# Editing an antibody Fv against a ferredoxin-type protein

The target is a 4Fe-4S ferredoxin-type domain-containing protein: MAKVVIDELRCKGCALCTAACPHGLLQLRRTISRQGFFPVELSSDKQDRCTSCALCAQMCPDLAISVFRKKKSE

The starting Fv, with VH and VL each numbered sequentially: VH: EVQLVQSGAEVKKPGSSVKVSCKASGGSFYYKWISWVRQAPGQGLEWMGAIFPVIGMTNYAQKFQGRVTITADESTSTAYMELSSLRSEDTAVYYCARAGELPLELAYWGQGTLVTVSS VL: NFMLTQPHSVSESPGKTVTISCTRSSGSLGYKFLQWYQQRPGSAPTTVIYEGSKRPSGVPDRFSGSIDSSSNSASLTISGLKTEDEADYYCQSSESSSIPLVFGGGTKLTVL

The predicted pose of the binder on its target:
Amino acid sequence: MAKVVIDELRCKGCALCTAACPHGLLQLRRTISRQGFFPVELSSDKQDRCTSCALCAQMCPDLAISVFRKKKSE
Amino acid sequence: EVQLVQSGAEVKKPGSSVKVSCKASGGSFYYKWISWVRQAPGQGLEWMGAIFPVIGMTNYAQKFQGRVTITADESTSTAYMELSSLRSEDTAVYYCARAGELPLELAYWGQGTLVTVSS
Amino acid sequence: NFMLTQPHSVSESPGKTVTISCTRSSGSLGYKFLQWYQQRPGSAPTTVIYEGSKRPSGVPDRFSGSIDSSSNSASLTISGLKTEDEADYYCQSSESSSIPLVFGGGTKLTVL
């Protein structure tokens, strides 16, 4: 299950979340969505680098980003 | 009001390069896509590529991939299009255009820059 | 890949109504991805319709746009034609395809 899920129907491609990610994991997709924007994506090969900090979701003005936390030892 | 002002006309020899500037004022530059479109004499509009200045991301039309370079300078609110290995068929008016809400909706256009490629 | 086909030229008298078509060769034509541009001789293009049917500020309501899904074509309709409407008109589409942005070939409108 992906730690970061982007709703491409809400994402307007403002790229604010790309700057908010401390690990630089987010980028804009090169193909447009059905809404006509280049939505943000986190490629599958970068999923394990995500720390689930949710800074990207906090920055999203369109509420397009959901962040999930994988189970960990506490 | 958004205004795009382009650099002046140029005459170039085949095999050389041209770099056209597009200075934006009166609106957001950094968070809007900037496209470049050309029009050969008596011909239609042809999209060349675009840049999203805030992250420096570029998309190029396949026809121009390898010959076109689009850049942006945030400090001057200026986009640039450089076309290399010029041929006579590159003679055209080159326009910059800033997006509206959608990246590929060309809402505001510069005045155009005539580039003439002749021997 | 797809193409947008427009008639090469259309003509009509002042005060009358003209419709310019724009037919997409493959894939569906969506309202969010359809723009119409007007270009007077020697001038830069300007937007007259965006998102299929919306008018920018300053564009008169005699300009309208629509999409017919059965024919996979868009129409720019100009009613109450004026001599200043004489220009070239381009449709443009940019749906989720391998080609980010496609212009139609353009239509020369003559107002007689």

All structures and binding outcomes here come from computed models of the complex, not from measurements.

## 1. VH N59L

VH Asn59, in CDR-H2, hydrogen-bonds to target Arg30. Replacing it with leucine is predicted to boost binding, and this variant becomes the running best.

Leu59 loses the hydrogen bond but rests against target Arg30 and Phe38, while VH Leu104 gains contact with target Ile32. The added nonpolar contact probably outweighs the lost bond.

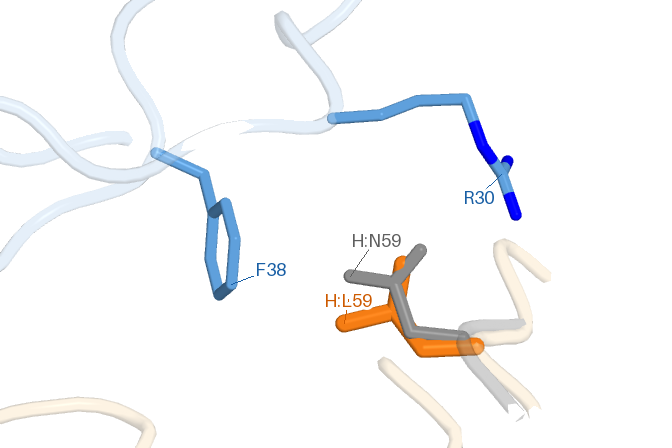
VH N59L, with the old side chain gray, the new one orange, and target Arg30 and Phe38 blue. Only one of the repeated predictions is pictured each time, with dashes for its possible hydrogen bonds; the text counts only contacts that most of the models share.

## 2. VH L102G / VL S97N

VH Leu102, in CDR-H3, lies against target Gly36 and Phe37, while VL Ser97, in CDR-L3, grazes target Thr31. The pair is predicted to diminish binding sharply and is dropped.

The model cannot place this variant reliably. Glycine may remove useful contact and loosen the loop, though the two edits are not separated here.

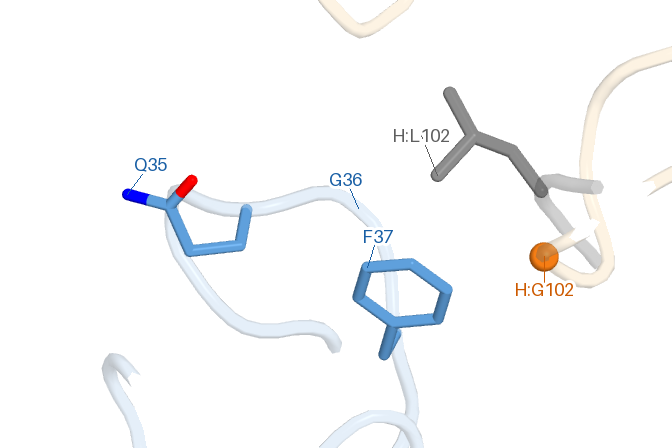
VH L102G beside target Gln35, Gly36 and Phe37.

## 3. VH P103G / VL F33M

VH Pro103, in CDR-H3, meets target Phe37 and Phe38. VL Phe33, in CDR-L1, touches target Ile32, Arg34 and Gly36. Changing both is predicted to diminish binding greatly, so the running best stands.

No dependable bound structure emerges. One possibility is that proline's rigid ring holds CDR-H3 against the target's aromatic pair in a way flexible glycine cannot.

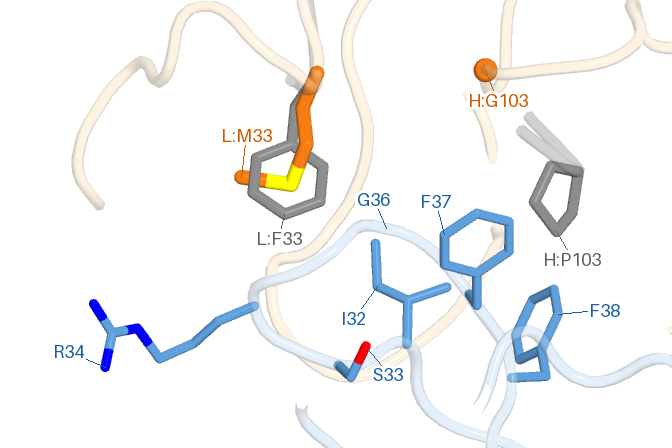
VH P103G / VL F33M overlaid on the earlier pose, with target Ile32, Ser33, Arg34, Gly36, Phe37 and Phe38.

## 4. VH L104D

VH Leu104, in CDR-H3, nestles against target Ile32 and Phe38. Aspartate here is predicted to diminish binding severely and is not kept.

The new contacts are uncertain, but this edit acts alone. Burying a charge beside two hydrophobic side chains would likely cost aspartate its water without offering a polar partner.

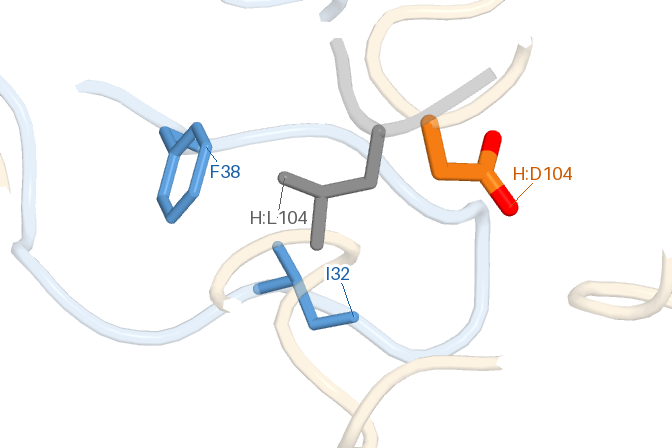
VH L104D superimposed on the earlier pose, near target Ile32 and Phe38.

## 5. VH L102D/P103A

Together, VH Leu102 and Pro103 cover target Gly36, Phe37 and Phe38. This variant is predicted to diminish binding steeply, leaving the running best unchanged.

Its position on the target is unresolved. Aspartate may suit this nonpolar patch poorly, alanine may fail to replace proline's shape, or both.

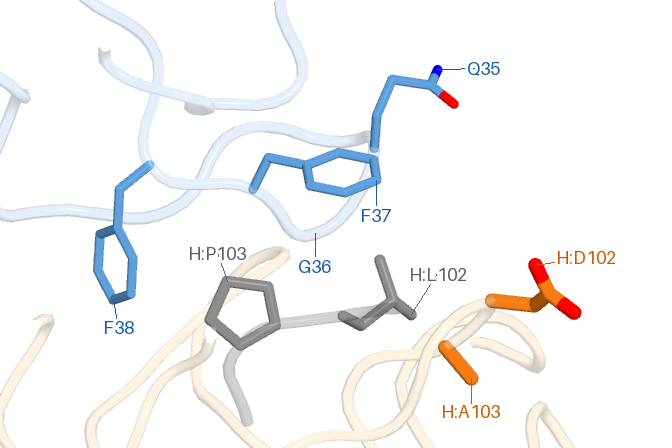
VH L102D/P103A on the earlier pose, with target Gln35, Gly36, Phe37 and Phe38.

## 6. VH I55L/P103F

VH Ile55, in CDR-H2, contacts target Ala15 and Leu28, and VH Pro103 faces target Phe37 and Phe38. These edits are predicted to diminish binding by a wide margin, and both are discarded.

The model settles on no trustworthy arrangement. Since I55L is conservative, suspicion falls on the bulky phenylalanine, although its effect is not isolated.

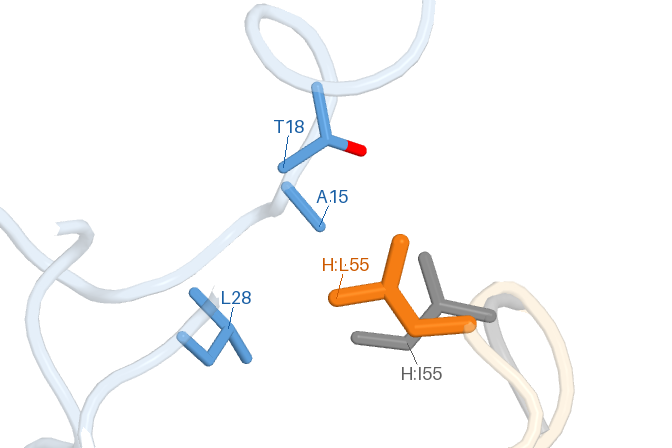
VH I55L mapped onto the earlier pose, beside target Ala15, Thr18 and Leu28.

## 7. VH I55W/P103V

The same VH positions change: Ile55, against target Ala15 and Leu28, and Pro103, against target Phe37 and Phe38. The combination is predicted to diminish binding heavily and is set aside.

Contacts again cannot be assigned. Every replacement of VH Pro103 accompanies a large predicted loss, suggesting that its ring matters, but each comes with a second edit.

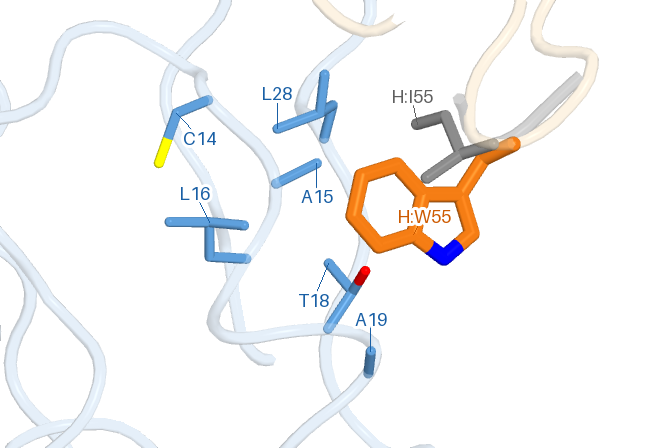
VH I55W on the earlier pose, with target Cys14, Ala15, Leu16, Thr18, Ala19 and Leu28.

## 8. VH M57F / VL S97N

VH Met57, in CDR-H2, lies along target Leu28 and Arg30, while VL Ser97 skims target Thr31. This pairing is predicted to diminish binding, so the running best remains.

Both new residues keep the same partners, and the contacts do not explain the loss. Flexible methionine may simply fit better than a rigid ring.

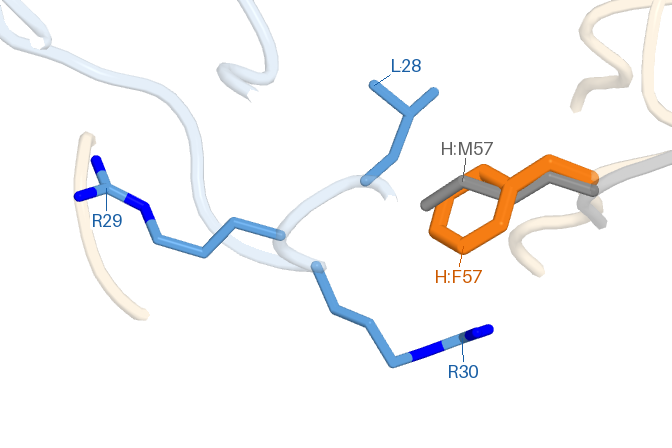
VH M57F alongside target Leu28, Arg29 and Arg30.

## 9. VH F52W/T58R

In CDR-H2, VH Phe52 touches target Cys14 and Leu28, and VH Thr58 makes a backbone hydrogen bond to target Arg30. Enlarging both is predicted to diminish binding, and neither edit is retained.

Trp52 adds target Ala15, Arg58 preserves the backbone bond, and VL Phe33 picks up target Ser33. These gains leave the result unexplained: more contact need not mean a better fit.

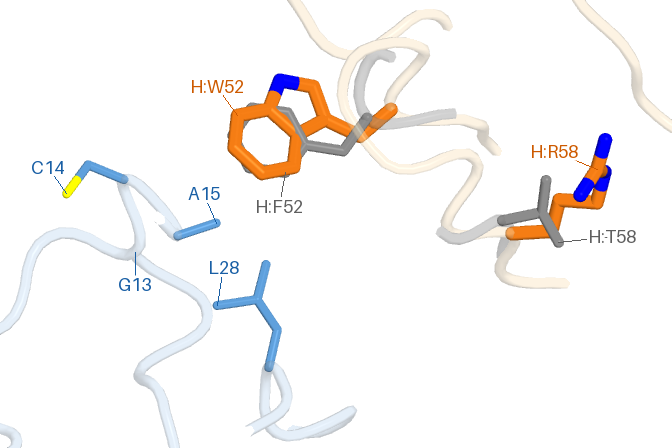
VH F52W/T58R with target Gly13, Cys14, Ala15 and Leu28.

## 10. VH L102K / VL G30S

VH Leu102 rests on target Gly36 and Phe37, whereas VL Gly30, in CDR-L1, has no consistent target contact. Together the edits are predicted to boost binding, and both enter the running best.

Lys102 keeps leucine's partners and adds a hydrogen bond to the backbone of target Gln35. Ser30 still lacks a steady partner. Lysine's nonpolar stem and polar tip plausibly suit this site, though serine could help indirectly.

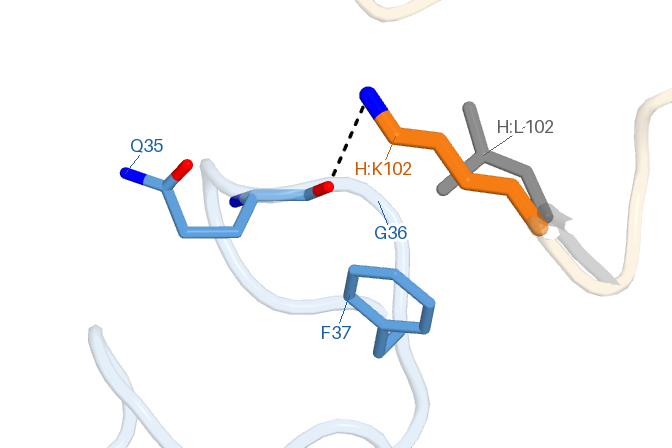
VH L102K next to target Gln35, Gly36 and Phe37.

## 11. VH Y31R/A107L

VH Tyr31, in CDR-H1, leans on target Leu16, while VH Ala107, in CDR-H3, makes no lasting target contact. The variant is predicted to boost binding and takes over as the running best.

Arg31 still touches target Leu16, and Leu107 gains no steady partner. The contacts reveal neither the reason nor which edit is responsible.

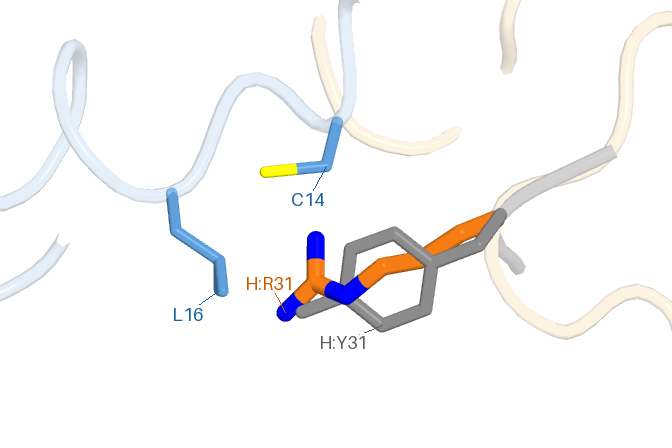
VH Y31R near target Cys14 and Leu16.

## 12. VH F52M/I55Q

VH Phe52 and Ile55 share target Leu28 and also touch target Cys14 and Ala15, respectively. Replacing them is predicted to diminish binding, so both stay as they were.

Met52 and Gln55 retain only target Leu28, although VH Met57 gains target Phe38. Thinner hydrophobic coverage of target Cys14 and Ala15 is a likely cause.

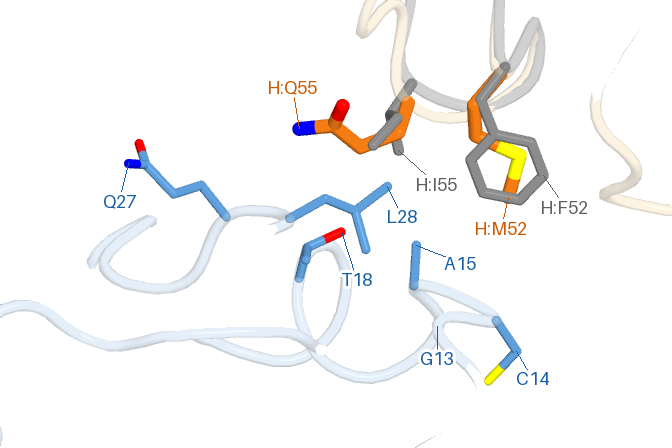
VH F52M/I55Q with target Gly13, Cys14, Ala15, Thr18, Gln27 and Leu28.

## 13. VH K102G

In the running best, VH Lys102 hydrogen-bonds to the backbone of target Gln35 and lies against target Phe37. Removing its side chain is predicted to diminish binding drastically, so lysine stays.

Gly102 loses the bond and only brushes target Gly36 and Phe37. This lone edit shows that the position matters in the model, probably through side-chain contact and perhaps through loop stiffness.

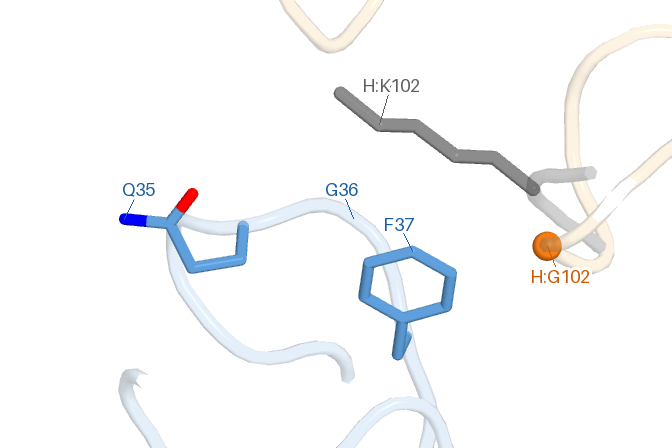
VH K102G beside target Gln35, Gly36 and Phe37.

## 14. VL F33I/E95D

VL Phe33 spans target Ile32, Arg34 and Gly36, while VL Glu95, in CDR-L3, just reaches target Ile32. Shrinking both is predicted to boost binding, giving a new running best.

Ile33 keeps only target Gly36, and Asp95 still grazes target Ile32. The contacts do not account for the gain. Smaller side chains might ease crowding, but neither edit can be credited alone.

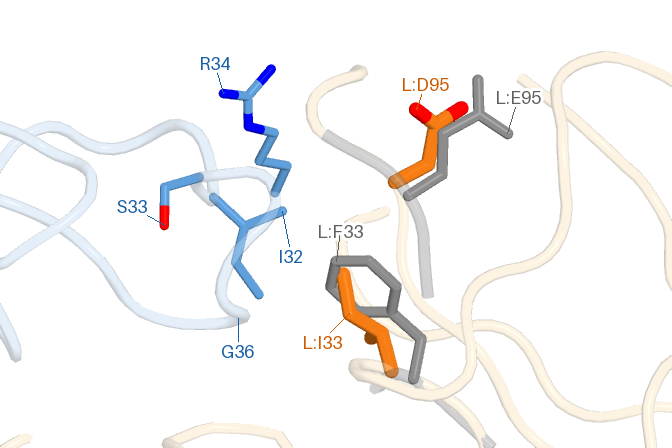
VL F33I/E95D with target Ile32, Ser33, Arg34 and Gly36.

## 15. VL S94A

VL Ser94, in CDR-L3, makes glancing contact with target Ile32. Alanine is predicted to leave binding essentially unchanged and is not carried forward.

Ala94 touches the same residue just as lightly, suggesting that the hydroxyl contributes little.

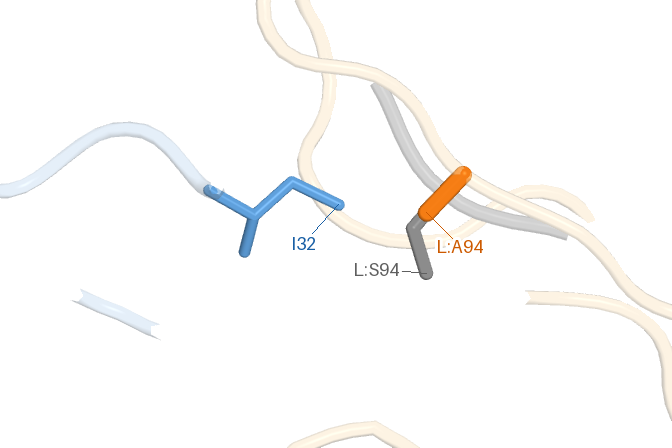
VL S94A near target Ile32.

## The resulting design

The overall best is variant 14, carrying VH Y31R/N59L/L102K/A107L and VL G30S/F33I/E95D: VH: EVQLVQSGAEVKKPGSSVKVSCKASGGSFYRKWISWVRQAPGQGLEWMGAIFPVIGMTLYAQKFQGRVTITADESTSTAYMELSSLRSEDTAVYYCARAGEKPLELLYWGQGTLVTVSS VL: NFMLTQPHSVSESPGKTVTISCTRSSGSLSYKILQWYQQRPGSAPTTVIYEGSKRPSGVPDRFSGSIDSSSNSASLTISGLKTEDEADYYCQSSDSSSIPLVFGGGTKLTVL

Together these edits are predicted to boost binding greatly over the start, and the interface is modelled with confidence.

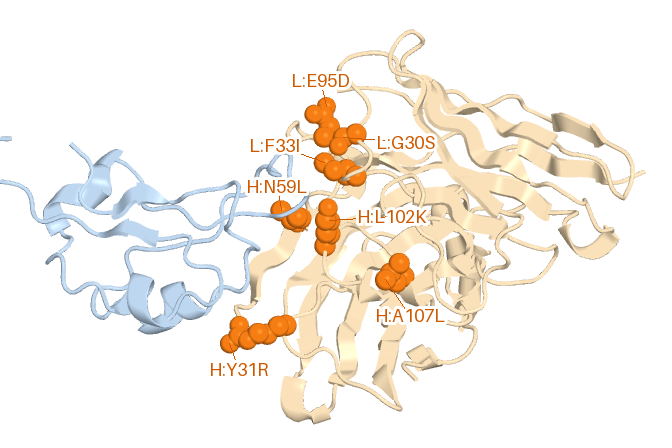
The whole final complex, with the target pale blue, the binder pale orange, and side chains that differ from the start as orange spheres.

## What this target wants from a binder

The predictions favor a hydrophobic core over target Ile32, Phe37 and Phe38, supplied mainly by VH Trp33, Leu59, Pro103 and Leu104. At VH 102 they favor a long side chain with a hydrogen-bond donor, as lysine reaches the backbone of target Gln35. A second nonpolar patch, VH Phe52, Ile55 and Met57, covers target Cys14, Ala15 and Leu28.

Polar contacts complete the modelled interface, though none of these is tested alone. VH Glu101 forms a salt bridge with target Lys12, and hydrogen bonds join VH Arg31 to the backbone of target Cys14, the VH Thr58 backbone to target Arg30, and VL Lys32 to target Gln35.

The predictions most clearly disfavor aspartate at VH 104 and glycine at VH 102. Paired edits also argue against replacing VH Pro103 or making the CDR-H2 patch bulkier or more polar, while favoring the smaller combination of isoleucine and aspartate at VL 33 and 95.